Biochemist: The target is immunity protein 8 of a polymorphic toxin system from Gammaproteobacteria.

Target sequence: MYARVKNIMSPDLDYGSFPDDPENCCVLIEVEIGPSESKGAEVFSFEVVTPAVVKSLPAPSWLRGYLLLPEFSWAGIEEAVNNLVAQCTGSDWGEVSNKLSRTLGWEFEGYEPHAT

Starting nanobody binder, numbered sequentially along the chain: QVQLQESGGGLVQAGGSLRLSCKASGISVSRNRMTWYRQAPGKERELVALIAALGYIRTVDSVKGRFTISRDNVQNTVYLEMNNLKPEDTAVYYCNAYLTPKARRYWGQGTQVTVSS

Predicted structure:
Amino acid sequence: MYARVKNIMSPDLDYGSFPDDPENCCVLIEVEIGPSESKGAEVFSFEVVTPAVVKSLPAPSWLRGYLLLPEFSWAGIEEAVNNLVAQCTGSDWGEVSNKLSRTLGWEFEGYEPHAT
Amino acid sequence: QVQLQESGGGLVQAGGSLRLSCKASGISVSRNRMTWYRQAPGKERELVALIAALGYIRTVDSVKGRFTISRDNVQNTVYLEMNNLKPEDTAVYYCNAYLTPKARRYWGQGTQVTVSS
Repeated sequence: MYARVKNIMSPDLDYGSFPDDPENCCVLIEVEIGPSESKGAEVFSFEVVTPAVVKSLPAPSWLRGYLLLPEFSWAGIEEAVNNLVAQCTGSDWGEVSNKLSRTLGWEFEGYEPHAT
Repeated sequence: QVQLQESGGGLVQAGGSLRLSCKASGISVSRNRMTWYRQAPGKERELVALIAALGYIRTVDSVKGRFTISRDNVQNTVYLEMNNLKPEDTAVYYCNAYLTPKARRYWGQGTQVTVSS
């Protein structure tokens, strides 16, 4: 089974626009990813960070769910996500989505259907 | 469960100041992305200011220099200091938490800010 990116957006800024300083930013990205052969998708997320933001972090720090880019670009984000998704294959969607969640935030991570 | 409770809204004259508070429970404000949104009647909800988990801050141009977002990790509270208020700032202000590892967001109930001319 192969997955495909169905949508990329940000709650922080409109698609296609730029942050105030593309070389010094931290931008939340949501991606909808689902099976290539179906219309369904699930929400994954990560934050784009630039070196200037990373340089100012308290150190040492463990990081997961971040994409480091030299400067913000929608093209760079799309390329990185498409490359990651192309590497995440499996026998069913459960296997694929678990692989994606090793790198990306996932809306069903840690979900307990009966806990709530 | 994650809960967010806004307070500090009210009626104020143009040029005045307010400080909004968002007290969080069930999450740490220092480990999650916290955002203030506002929604005026008949308008879509719009982002006002955010503070990312890494400490990066963004404030939108329309309120830049007048509004400041901050957080108090001990009180587990996020603030929005609003100065030089204008009638166009009249809205319900909402606190939002985004839990990046779970791609989930949570909303408070909102607090009304009314700026009279």

Structural biologist: All the structures and outcomes here are computed predictions about the binding interface, not measurements.

Biochemist: Will the target be bound less tightly after R33Y in the binder?

Structural biologist: Yes, far less tightly, by prediction. R33, in CDR1, forms salt bridges with the target's D12 and E47 and rests against its L28. With tyrosine there, the model cannot place the binder reliably, which suggests this acidic patch needs a positive charge. The starting design remains the reference.

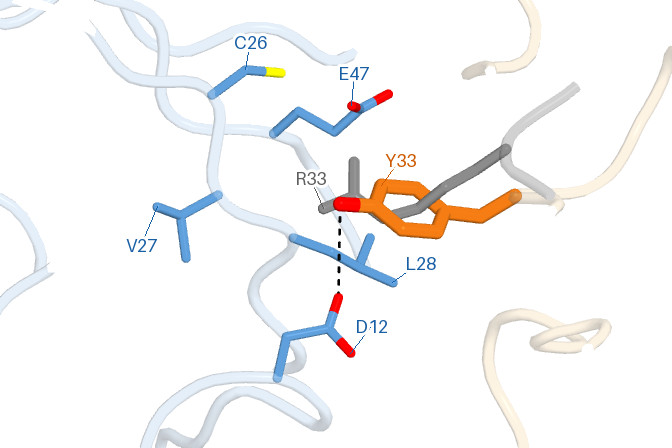
R33Y near target D12, L28 and E47, with the old side chain gray, the new one orange and the target's residues blue. In every panel, a dashed line is a polar contact in that particular model; a bond that most other predictions lack is treated as absent in the text.

Biochemist: Is L50Y together with Y98N bad news for binding?

Structural biologist: No, it is predicted to be neither good nor bad, so the reference stands. In CDR2, L50 only grazes the target's D12, whereas tyrosine hydrogen-bonds to D12 and the C26 backbone. In CDR3, Y98 lies against the target's L28, E30 and S45 and hydrogen-bonds to E30, but asparagine keeps little of that. A gain and a loss may be cancelling.

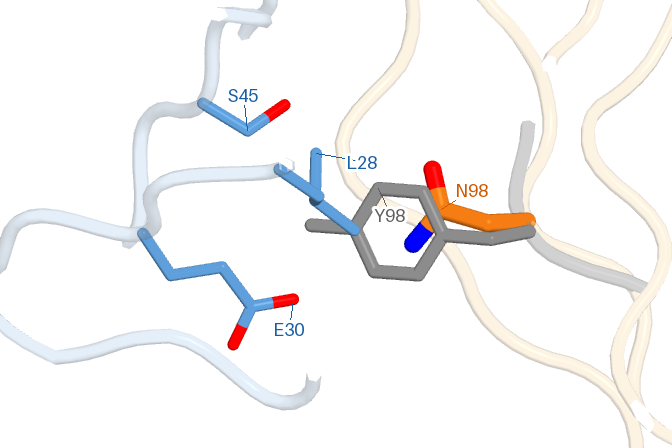
Y98N with target L28, E30 and S45.

Biochemist: Rate R33D with Y98E: helps, hurts, or neutral?

Structural biologist: It hurts the prediction badly, leaving no dependable binding arrangement, and is dropped. Binder residue 33 faces the target's D12 and E47, and residue 98 faces its E30. Placing acids opposite acids probably causes repulsion, though I cannot divide the blame between the changes.

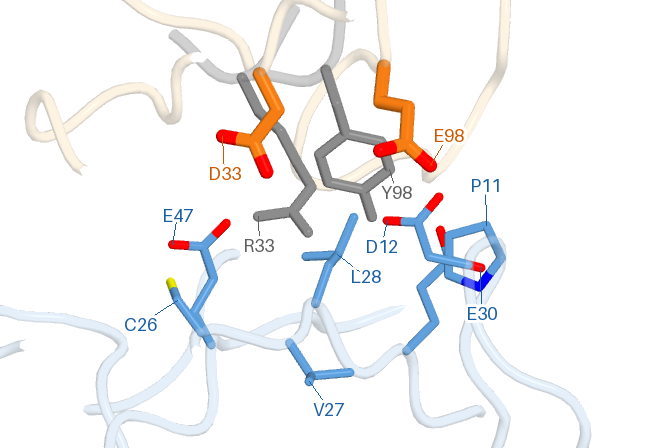
Y98E and R33D with target D12, L28, E30 and E47.

Biochemist: Would Y98N alone tighten or loosen the grip on the target?

Structural biologist: Loosen it, in the model, so Y98 stays. Asparagine still touches the target's L28 but loses E30 and S45, and the binder's T100 loses its backbone hydrogen bond to S45. Tyrosine's long ring and hydroxyl seem suited to spanning these strands.

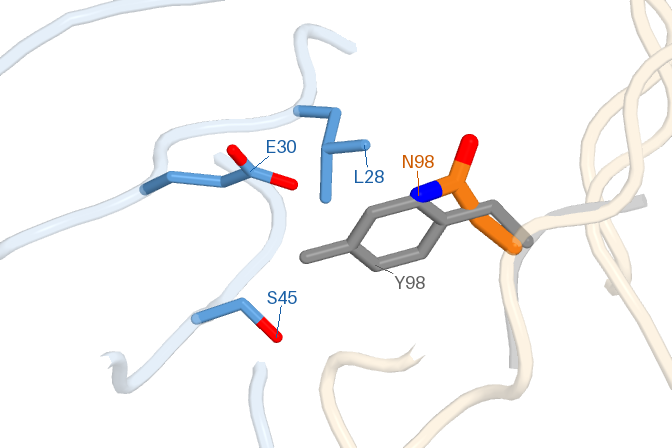
Y98N beside target L28, E30 and S45.

Biochemist: Is R58S a neutral change as far as binding goes?

Structural biologist: No, it is predicted to be beneficial, and this variant becomes the reference. R58, in CDR2, hydrogen-bonds to the backbone of the target's D12, while serine makes no lasting contact. The binder's R33 gains a hydrogen bond to the target's C26 backbone, but the contacts do not clearly explain the improvement.

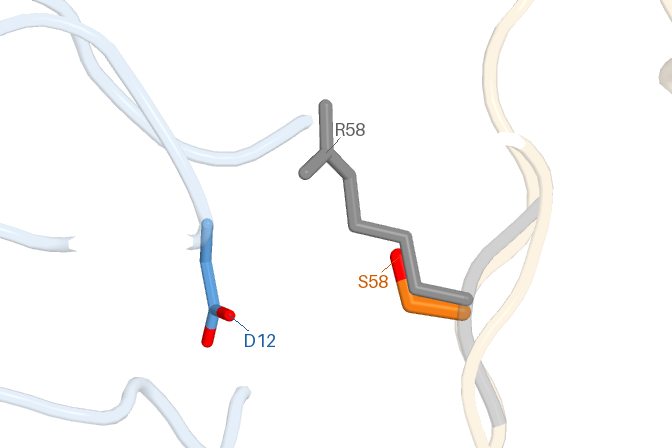
R58S with target D12.

Biochemist: Will the target be bound less tightly after Y56N and A103I?

Structural biologist: Yes, less tightly in the prediction, and neither change is kept. Y56, in CDR2, covers the target's C25, C26 and V53, while asparagine retains only V53. In CDR3, isoleucine extends A103's contacts with the target's V43, W106 and E107 to F44, S45 and G105, and adds a backbone hydrogen bond with W106. However, the binder's R33 loses its bond to C26, and T100 loses S45. Either change could be responsible.

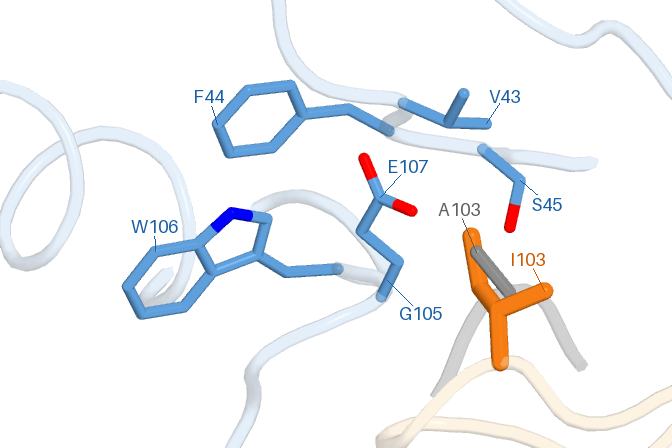
A103I among target V43, F44, S45, G105, W106 and E107.

Biochemist: Is Y56A with Y98W bad news for binding?

Structural biologist: Yes, very bad news in the prediction, which yields no trustworthy complex, so the reference stands. Alanine removes the ring covering the target's C25, C26 and V53, and tryptophan replaces the hydroxyl that bonds to its E30 with extra bulk. Both are plausible causes.

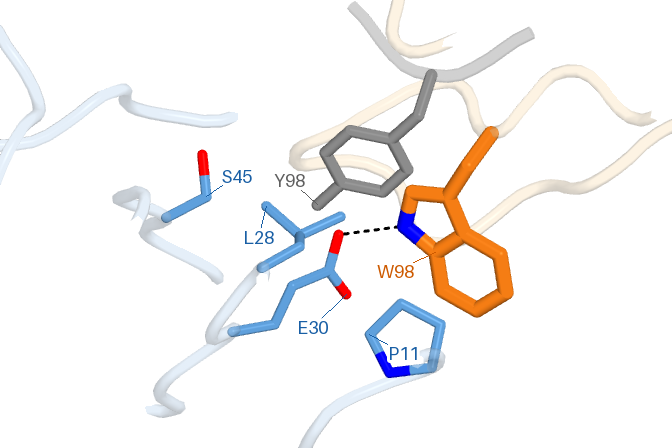
Y98W with target P11, L28, E30 and S45.

Biochemist: Rate R33K with P101L: helps, hurts, or neutral?

Structural biologist: It helps predicted binding, and both changes enter the reference. Lysine keeps the salt bridge to the target's D12 and the contact with L28, while giving up E47 and the C26 backbone. The binder's T100 also loses a hydrogen bond to E47. In CDR3, leucine preserves proline's backbone hydrogen bond with the target's W106 and adds contact with R64. That extra packing may help, but neither change can be credited alone.

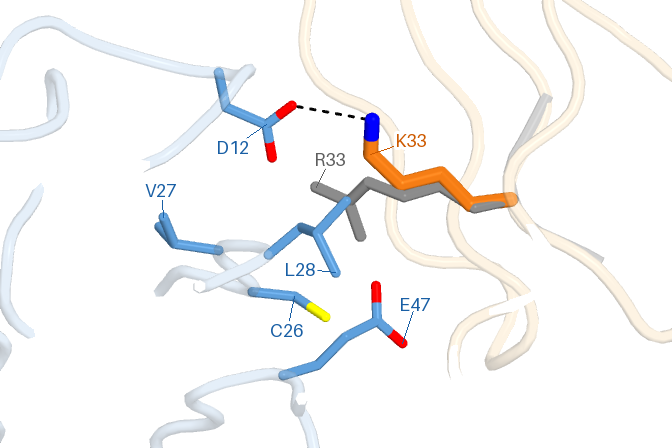
R33K with target D12, C26, L28 and E47.

Biochemist: Would L50Y alone tighten or loosen the grip?

Structural biologist: Tighten it, by prediction, making this the new reference. Leucine now lies against the target's D12; tyrosine does too, and also hydrogen-bonds to the C26 backbone. Its length and polar tip probably let it reach a partner that leucine cannot. This fits the idea that it offset Y98N earlier.

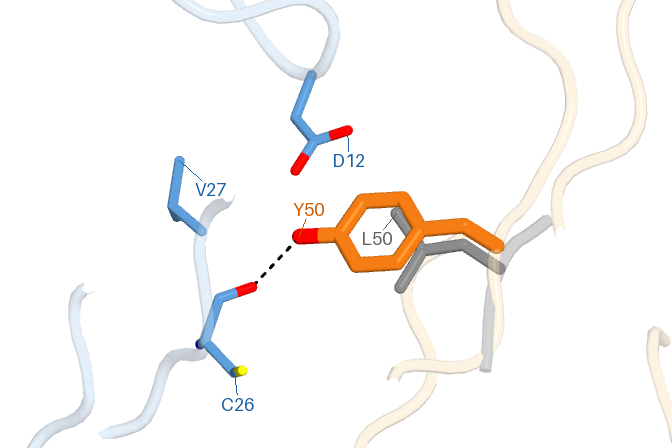
L50Y with target D12, C26 and V27.

Biochemist: Is the reversion S58R neutral for binding?

Structural biologist: Yes, about neutral in the model, so serine stays. Arginine recovers its hydrogen bond to the target's D12 backbone with no clear benefit. Serine's earlier advantage does not show here, so it may depend on the surrounding binder residues.

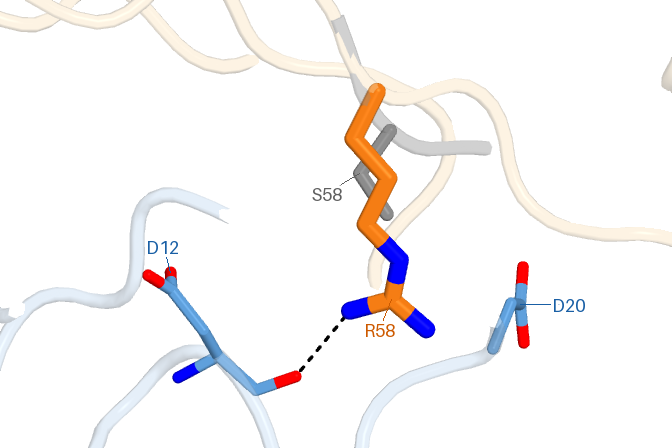
S58R with target D12 and D20.

Biochemist: Will the target be bound less tightly after R31E?

Structural biologist: No, about equally tightly, by prediction, and R31 stays. Neither side chain at this CDR1 position engages the target consistently, which is probably why reversing the charge is tolerated.

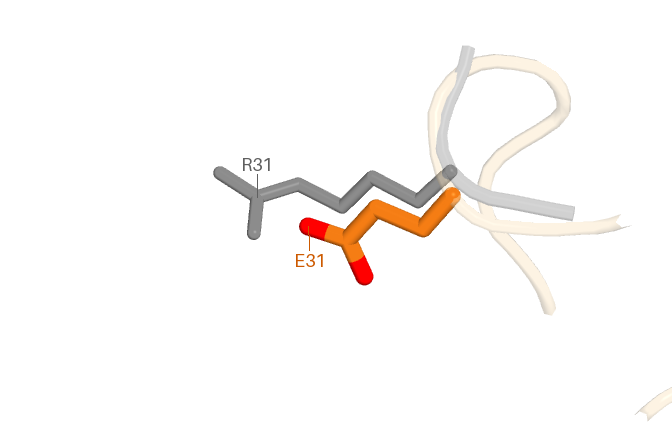
R31E, with no target residue close enough to draw.

Biochemist: Is S28A bad news for binding?

Structural biologist: No, neither good nor bad in the prediction, and it is not adopted. The binder's S28, also in CDR1, has no persistent contact with the target, nor does alanine, so the lost hydroxyl seems unimportant.

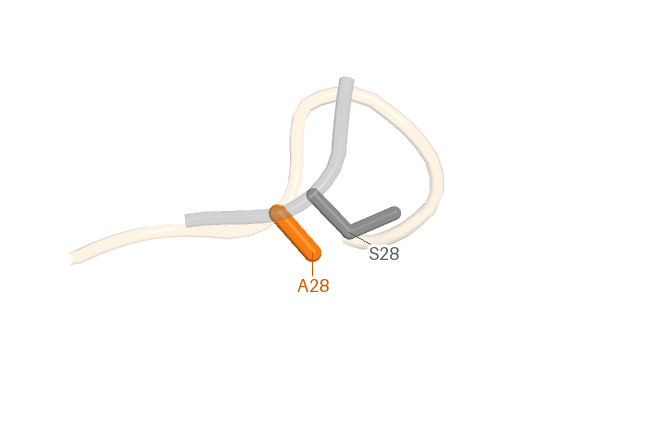
S28A, with no target residue near enough to show.

Biochemist: Rate L101M: helps, hurts, or neutral?

Structural biologist: Neutral, as computed, so leucine stays. Methionine keeps the contact with the target's R64 and the backbone bond with W106, and also touches G65 and G105. Either hydrophobic side chain apparently serves, and the added contact brings no clear gain.

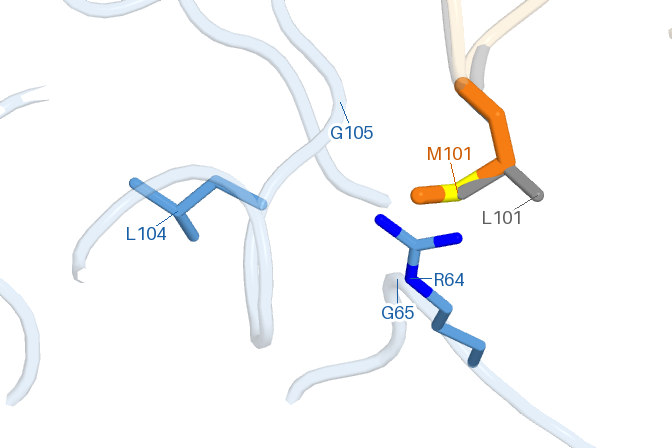
L101M with target R64, G65, L104 and G105.

Biochemist: Would Y50T tighten or loosen the grip?

Structural biologist: Loosen it greatly, in the prediction, so Y50 stays. Threonine loses the contact with the target's D12 and the hydrogen bond to C26. The binder's L47 and A52 also come away from D12 and C26, respectively. A hydroxyl on so short a side chain seems unable to reach, and the neighbouring contacts suffer too.

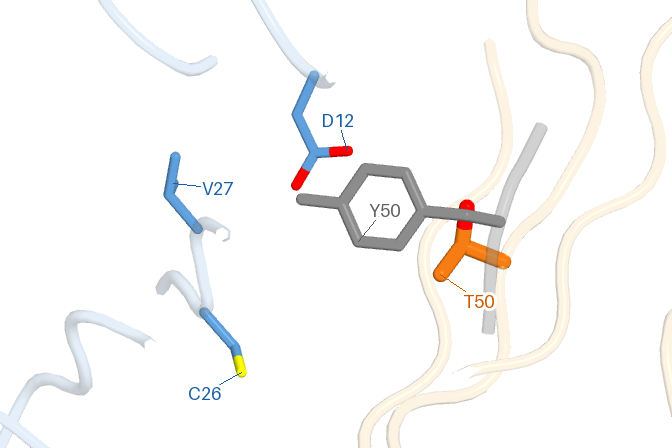
Y50T with target D12, C26 and V27.

Biochemist: Is Y56L a neutral change for binding?

Structural biologist: No, it is predicted to be detrimental and is set aside. Leucine still meets the target's C25 and C26 but loses V53. Hydrophobic character alone appears insufficient; the larger ring probably matters because it spans the cysteines and the valine together.

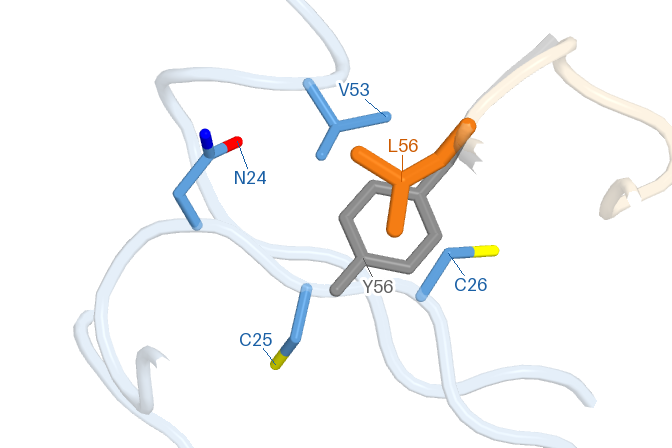
Y56L with target N24, C25, C26 and V53.

Biochemist: Will the target be bound less tightly after T100Q?

Structural biologist: Yes, less tightly in the model, so threonine stays. In the current reference, this CDR3 residue nestles against the target's S45 and F46, bonds to S45 through its backbone, and again hydrogen-bonds to E47. Glutamine keeps the backbone bond and F46 contact and reaches the target's G65 backbone, but loses the packing against S45 and merely touches E47. The compact threonine seems to fit this strand better.

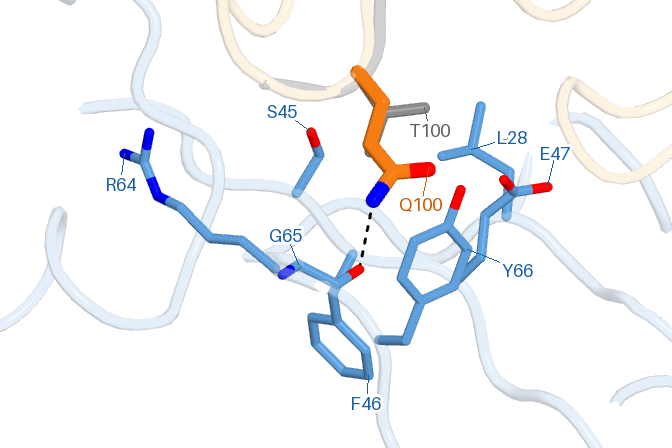
T100Q with target S45, F46, E47 and G65.

Biochemist: Is Y50S with Y98T bad news for binding?

Structural biologist: Yes, predicted binding is far worse, and the reference stands. Serine loses the target's D12 and C26, while threonine keeps L28 but loses E30 and S45. Their shares are unclear, though the result agrees with earlier variants that shortened either tyrosine alone.

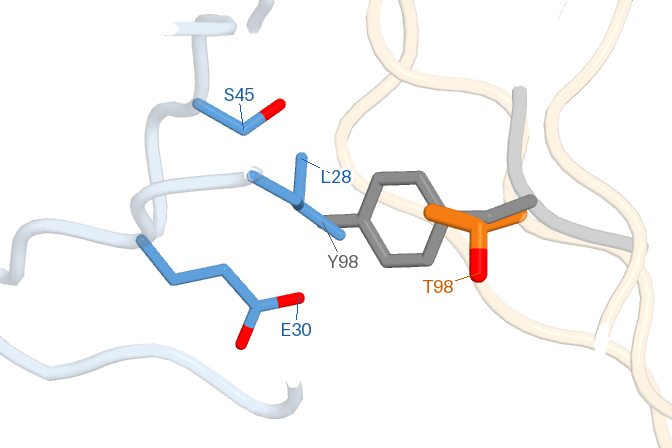
Y98T with target L28, E30 and S45.

Biochemist: Which design comes out best overall?

Structural biologist: The one carrying R33K, L50Y, R58S and P101L. Its predicted binding is far better than the starting design's, and its interface is modelled with confidence.

Final binder sequence: QVQLQESGGGLVQAGGSLRLSCKASGISVSRNKMTWYRQAPGKERELVAYIAALGYISTVDSVKGRFTISRDNVQNTVYLEMNNLKPEDTAVYYCNAYLTLKARRYWGQGTQVTVSS

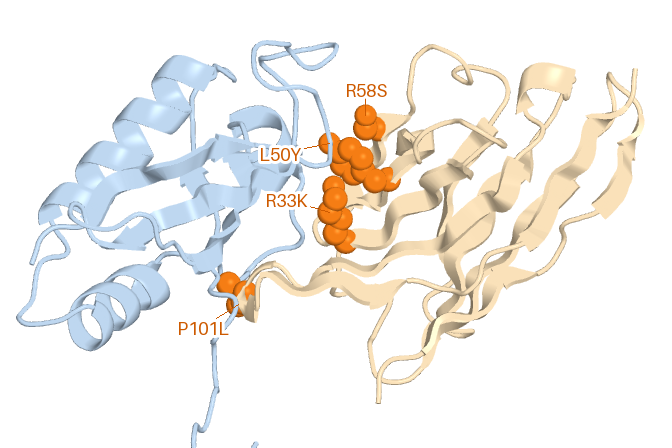
The whole final complex, with the target pale blue, the binder pale orange and the side chains that differ from the start as orange spheres.

Biochemist: What does this target want from a binder?

Structural biologist: The predictions favor a positive charge at binder position 33, facing the target's D12, and tyrosines at 50, 56 and 98. Y50 reaches the target's D12 and C26 backbone, Y56 covers C25, C26 and V53, and Y98 spans L28, E30 and S45. In CDR3, they favor a compact threonine at 100 beside the target's S45 and E47, and accept leucine or methionine at 101 against its R64.

The modelled interface also has salt bridges from the binder's K64 to the target's D20 and from R105 to E30, though no variant tests them. Binder positions 28 and 31 tolerate the changes tried, and 58 does not need arginine. The predictions argue against losing the positive charge at 33, placing acids opposite the target's acids, shrinking those tyrosines, or lengthening T100 to glutamine.